The target was the SMC-Scp complex subunit ScpB from Streptomyces.

Target sequence: MGCDEVLALLREREAACRREAERLRGEAERIAGLLVVCEQELARVATACQVVGELPAAHGEAGSGRGRLPAPRAEVSGTVGSQAAEGSGEFTGRMLGVLAAYAGPVRCRQVVEGLGLEAVPREVERVRHQLKKAAAAGRVVQTPGGLFTLARGGAAARG

Starting minibinder sequence: SYEKYEGLSEEEFEEVMRQFEALFEKLFEYQKKNPDKGEIAMSVVHDIKMEIIKRWREAKRRQ

All structures and outcomes described here were computed, with designs judged at their modelled interfaces, and none was measured.

## Step 1: E39I and S43Y

Both swaps fell in the binder's third helix. Glu39 had formed a salt bridge with target Arg128, hydrogen-bonded to the Cys108 backbone and rested against Arg107 and Gly146. Ser43 had hydrogen-bonded to target Arg44, Lys132 and Gln142.

As a result of the pair, much predicted affinity was lost. The binder docked differently, with Ile39 against target Gly93 and Tyr43 among Leu96, Arg139 and Leu150. The original, positively charged site probably had little to offer two greasier side chains.

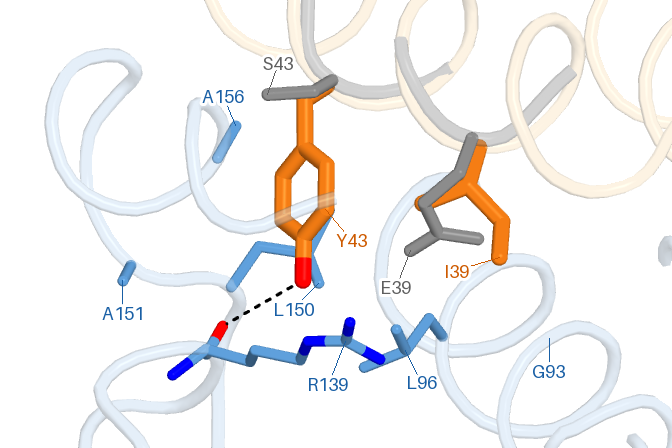
S43Y and E39I near target Gly93, Leu96, Arg139 and Leu150, with the designs superimposed; in close-ups, old side chains are gray, new ones orange and target residues blue. Dashes in these pictures mark polar contacts in a single prediction; the discussion ignores those that don't recur across predictions.

## Step 2: L27W and A41S

Leu27, in the binder's second helix, had leaned on target Leu55, while Ala41, in the third, had nestled against target Ala48 and Val51.

The binder with both swaps was predicted to fall far short of the current lead, still the starting design. No reliable docking emerged. Tryptophan may have been too bulky for this hydrophobic patch, or serine too polar.

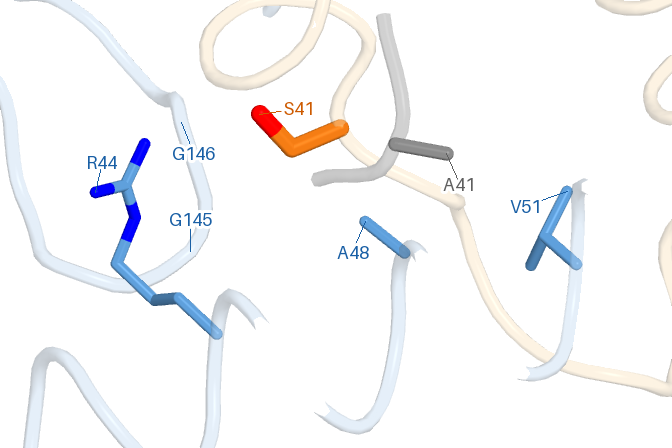
A41S overlaid on the earlier pose, near target Arg44, Ala48 and Val51.

## Step 3: E21Y

Glu21, in the binder's second helix, had made no consistent contact with the target.

In silico, this swap lowered affinity sharply. Tyr21 found no lasting partner either, but the binder shifted and its Asp47 gained a salt bridge with target Arg44. The contacts did not explain the loss.

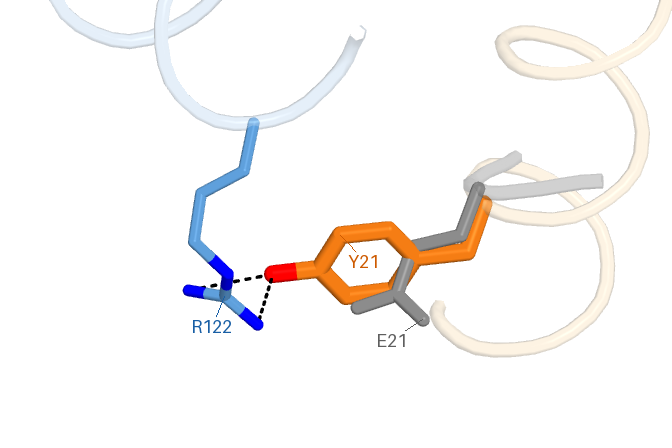
E21Y beside target Arg122.

## Step 4: K26A and F28I

In the binder's second helix, Lys26 had lain against target Leu55 and Ala57, and Phe28 had covered Ala119, Val120, Pro121 and Val124.

With these swaps, computed affinity dropped steeply, and the binder could not be placed with confidence. Shrinking both side chains may have weakened its hold on two patches at once.

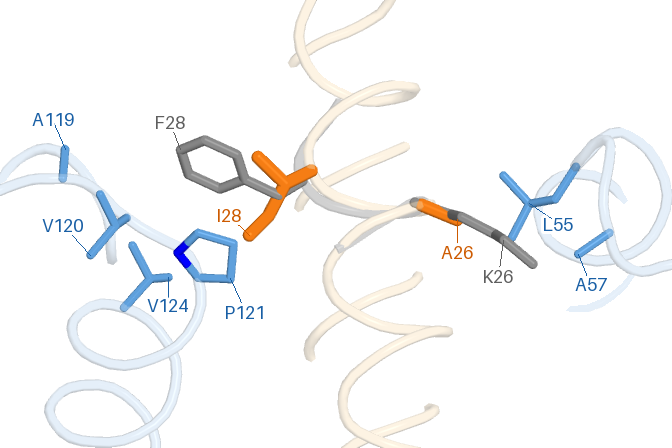
F28I and K26A overlaid on the earlier pose, near target Leu55, Ala57, Pro121 and Val124.

## Step 5: L27R

This swap put a long, charged side chain where binder Leu27 had met target Leu55.

The variant was predicted to underperform the current lead badly, and its placement was uncertain. Arginine is costly to pull out of water, and a leucine neighbour probably could not repay that cost.

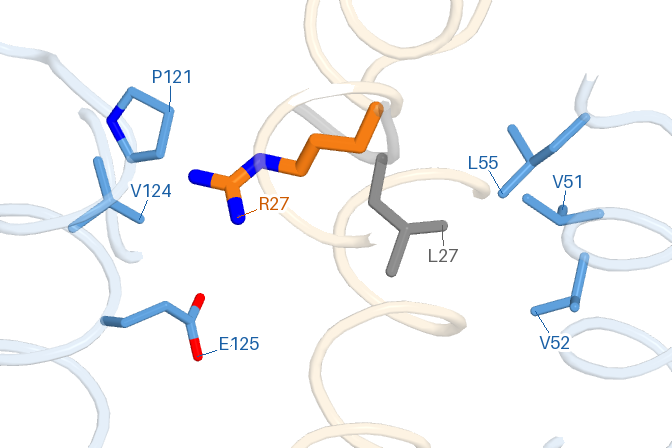
L27R overlaid on the earlier pose, near target Val51, Val52 and Leu55.

## Step 6: D36W

Asp36, near the start of the binder's third helix, had formed a salt bridge with target Arg107.

In the model, tryptophan here cut affinity severely and left no dependable pose. Losing the charge pair, adding a large ring or disturbing the start of the helix could each have been responsible.

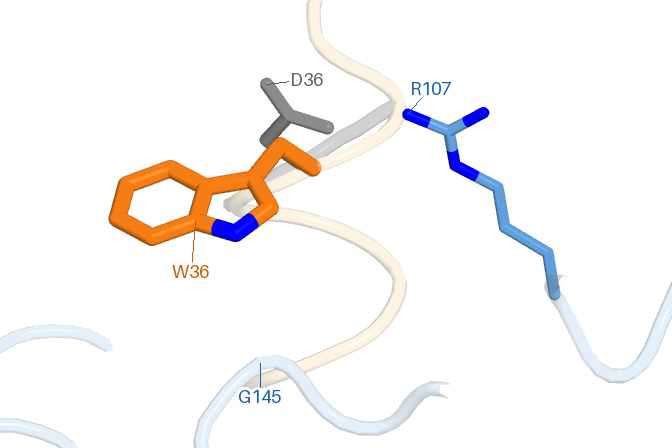
D36W overlaid on the earlier pose, near target Arg107 and Gly145.

## Step 7: Q31S and M42I

Binder Gln31, in the second helix, had only grazed target Arg109. Met42, in the third, had brushed Val124, Glu125 and Arg128.

The two swaps brought a large loss of predicted affinity, with no convincing docked structure. Such faint contacts did not account for it, though β-branched isoleucine might have altered how the binder's own helices fitted together.

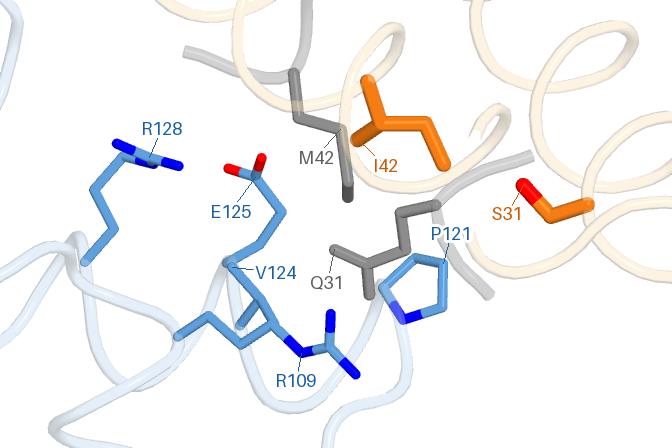
M42I and Q31S near target Arg109, Val124, Glu125 and Arg128.

## Step 8: E25L and Y30Q

In the binder's second helix, Glu25 had rested on target Pro121. Tyr30 had covered target Val51 and Leu55 while hydrogen-bonding to Glu54.

This binder was expected to underperform the current lead. Leu25 scarcely reached Pro121, Gln30 kept only the Leu55 contact, and binder Pro35 left target Arg107. Tyrosine's combination of a broad ring and a hydroxyl may have been hard to replace, although the swaps were not separated.

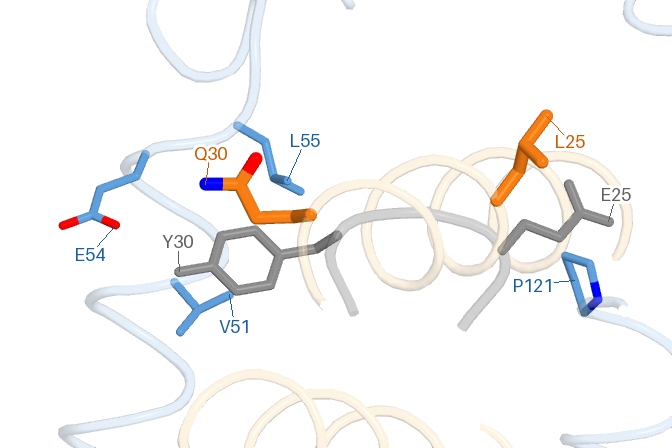
Y30Q and E25L near target Val51, Glu54, Leu55 and Pro121.

## Step 9: R18E and Q31E

These swaps made the binder's second helix more acidic. Arg18 had lacked a regular partner, and Gln31 had just skimmed target Arg109.

In silico, the pair raised affinity, and both swaps were carried into the new lead. Glu31 formed a salt bridge with Arg109, while Glu18 made no stable contact. The bridge was the visible gain, but reversing the charge at position 18 may also have helped near so many target arginines.

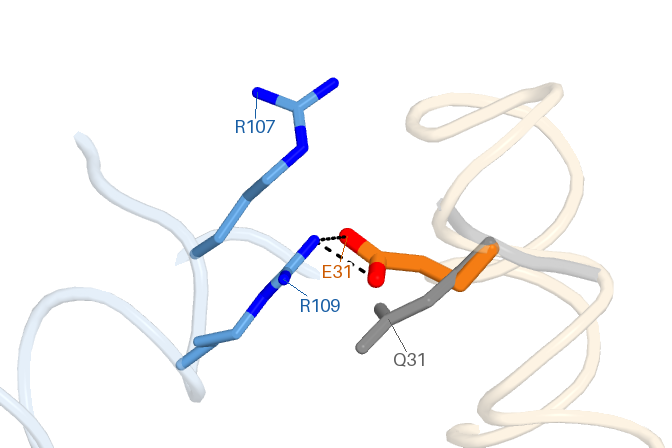
Q31E beside target Arg107 and Arg109.

## Step 10: F28M and H46W

Binder Phe28 had covered target Ala119, Val120, Pro121 and Val124. His46, in the third helix, had hydrogen-bonded to target Glu125 and lain against Arg128, His129 and Lys132.

As a result of these swaps, predicted affinity was lost. Met28 no longer reached Ala119, and Trp46 kept its neighbours but not the hydrogen bond. Binder Glu39 also lost its hold on target Cys108 and Gly146. Those losses apparently outweighed the gains, which included a salt bridge from binder Lys49 to target Glu125.

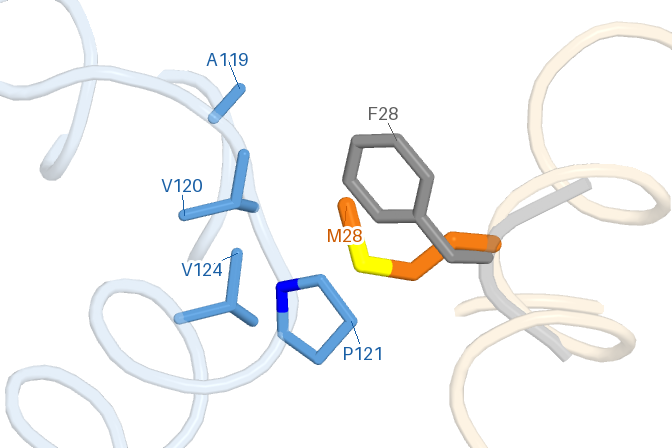
F28M beside target Ala119, Val120, Pro121 and Val124.

## Step 11: F24N and D47H

Phe24, in the binder's second helix, had pressed against target Glu125. Asp47, in the third, had formed a salt bridge with target Lys132.

The variant trailed the current lead by a wide margin in predicted binding. Asn24 made only glancing contacts, His47 had no steady partner, and binder His46 lost its hydrogen bond to Glu125. Binder Lys49 paired with Glu125, but this was probably too little to replace both a ring and an acid.

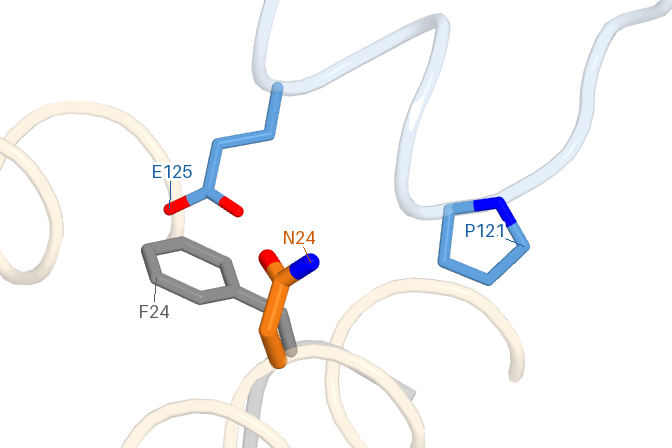
F24N near target Pro121 and Glu125.

## Step 12: F28D and E31Q

Binder Phe28 had spanned the hydrophobic patch around target Pro121, and Glu31 had paired with target Arg109.

In the model, these swaps left affinity about the same, and the current lead was kept. Gln31 hardly met Arg109, but Asp28 took over the salt bridge and still touched Pro121. Binder Glu39 lost its bond to the target Cys108 backbone. Moving the acid one helical turn may have offset the losses, suggesting that Arg109 could be served from either position.

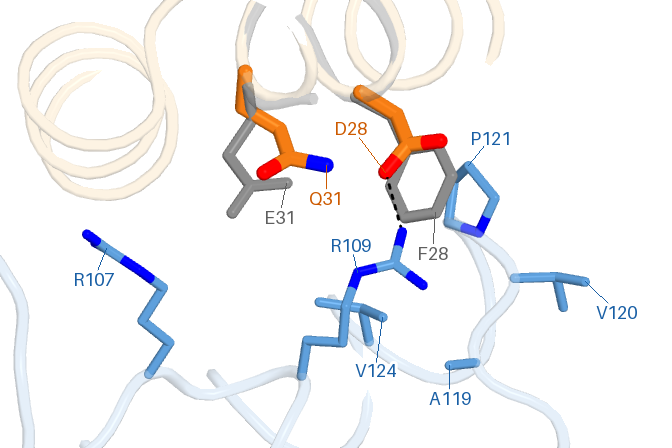
F28D and E31Q near target Arg107, Arg109, Pro121 and Val124.

## Step 13: E21Y and F28L

In the current lead, binder Glu21 had formed a salt bridge with target Arg122, while Phe28 still covered Ala119, Val120, Pro121 and Val124.

With this pair, predicted affinity was gained, and both swaps entered the lead. Tyr21 lay against target Pro121, Arg122 and Glu125, and Leu28 kept Pro121 and Val124. Binder Glu18 took over the bridge to Arg122, and Lys49 paired with target Glu125.

E21Y alone had fared very poorly in step 3, so context mattered. Glu18 may have freed position 21 from pairing with the arginine, or the smaller Leu28 may have let the helix settle differently.

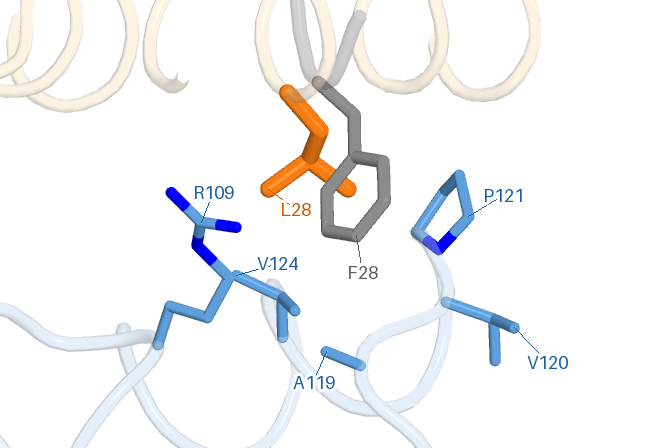
F28L near target Val120, Pro121 and Val124.

## Step 14: K26N

Binder Lys26 had stretched along target Leu55 and hydrogen-bonded to the Pro56 backbone.

The binder with this swap was predicted to bind far more weakly than the current lead. Asn26 still touched Leu55 but lost the hydrogen bond, probably because it was too short. Further along the helix, binder Glu18 parted from target Arg122 and Tyr21 from Glu125, hinting that lysine's reach had steadied the whole helix on the target.

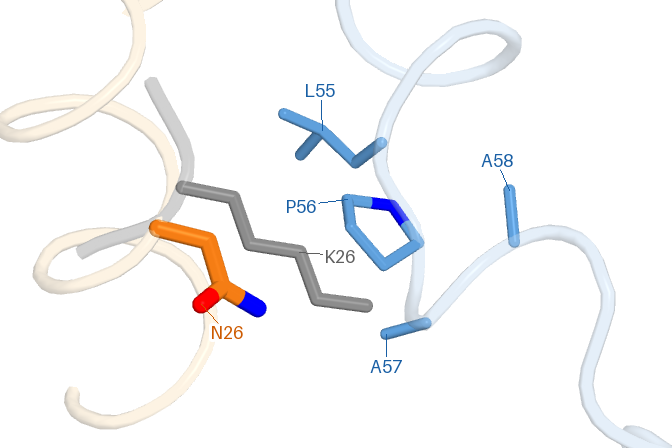
K26N beside target Leu55, Pro56, Ala57 and Ala58.

## Step 15: S43D

Ser43, in the binder's third helix, had hydrogen-bonded to target Arg44 and Lys132.

In silico, this swap raised affinity, and it was carried forward. Asp43 formed salt bridges with target Arg44, Arg128 and Lys132, plus a hydrogen bond to Gln142. A compact carboxylate probably suited this basic cluster better than a neutral hydroxyl, and much better than the bulky tyrosine of step 1.

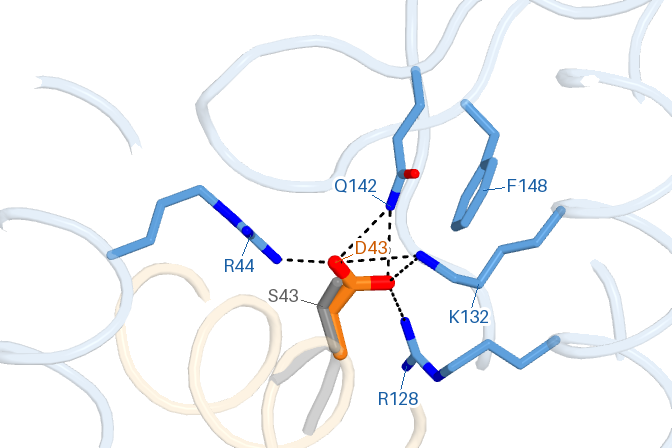
S43D among target Arg44, Arg128, Lys132 and Gln142.

## Step 16: L27I and H46F

Binder Leu27 had rested on target Leu55. His46 had hydrogen-bonded to target Glu125 and sat against Arg128, His129 and Lys132.

Following these swaps, computed affinity fell. Ile27 only brushed target Val52 and Leu55, and binder Phe24 lost contact with Glu125. Phe46 kept histidine's neighbours but could not make its hydrogen bond. Trp46 had missed the same bond, suggesting that it mattered, though neither replacement was tried alone.

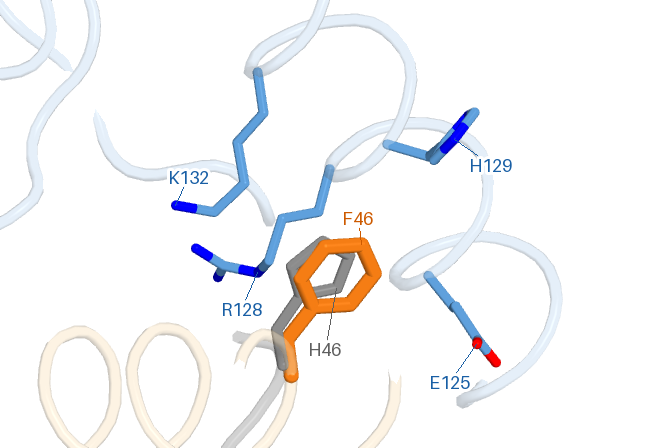
H46F among target Glu125, Arg128, His129 and Lys132.

## Step 17: F24Y and E39K

Binder Phe24 had lain against target Pro121 and Glu125. Glu39 had touched target Arg107, bonded to the Cys108 backbone and paired with Arg128.

This variant was predicted to lag far behind the current lead and had no trustworthy pose. Repulsion between Lys39 and the two arginines was a plausible cause, but tyrosine's added hydroxyl could have contributed.

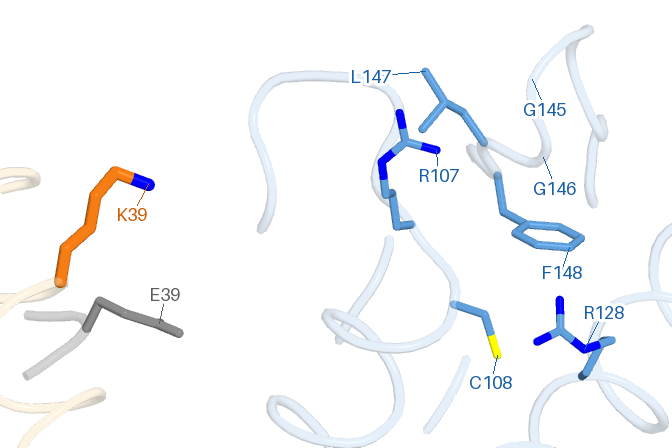
E39K overlaid on the earlier pose, near target Arg107, Cys108 and Arg128.

## Step 18: L23A and L27I

In the binder's second helix, Leu23 had lightly touched target Leu55, and Leu27 had sat more firmly against it.

In the model, the swaps made little difference to affinity, and neither was kept. Ala23 had no regular contact, Ile27 grazed target Val51, Val52 and Leu55, and binder Glu31 lost its bridge to Arg109. The contacts did not explain why these losses cost so little. The tolerance of Ile27 here pointed tentatively to H46F as the larger problem in step 16.

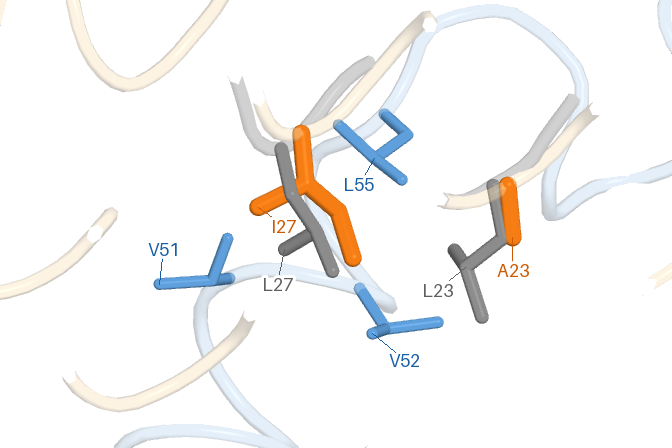
L27I and L23A near target Val51, Val52 and Leu55.

## The resulting design

The best design came from step 15 and carried R18E, E21Y, F28L, Q31E and S43D. Its interface was modelled with confidence, and it was predicted to bind far better than the starting design.

Final sequence: SYEKYEGLSEEEFEEVMEQFYALFEKLLEYEKKNPDKGEIAMDVVHDIKMEIIKRWREAKRRQ

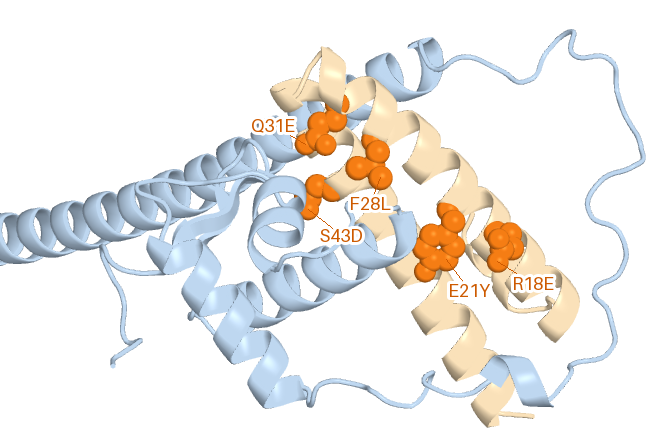
The whole final complex, with the target pale blue, the binder pale orange and side chains that differ from the start shown as orange spheres.

The predictions favored acidic binder side chains facing the target's basic residues. The clearest case was Asp43 among target Arg44, Arg128 and Lys132. Binder Glu39 paired with Arg128, Asp47 with Lys132, Glu31 with Arg107 and Arg109, and Glu18 with Arg122. Target Glu125 was met by a hydrogen bond from binder His46 and a salt bridge from Lys49.

They also favored close packing on two patches. Around target Ala48, Val51 and Leu55, the binder used a small Ala41, a medium-sized aliphatic residue at 27 and the ring of Tyr30, with the long Lys26 reaching the Pro56 backbone. Around target Pro121, it used Tyr21, Phe24 and Leu28, although Tyr21 succeeded only alongside other swaps and position 28 could accept an acid when 31 gave one up.

On single-swap evidence, the predictions argued against arginine at binder position 27, asparagine at 26 and tryptophan at 36. Paired swaps added less certain warnings against removing the acids at 39 and 47, losing the rings at 24 and 30, or replacing His46 with a larger aromatic residue.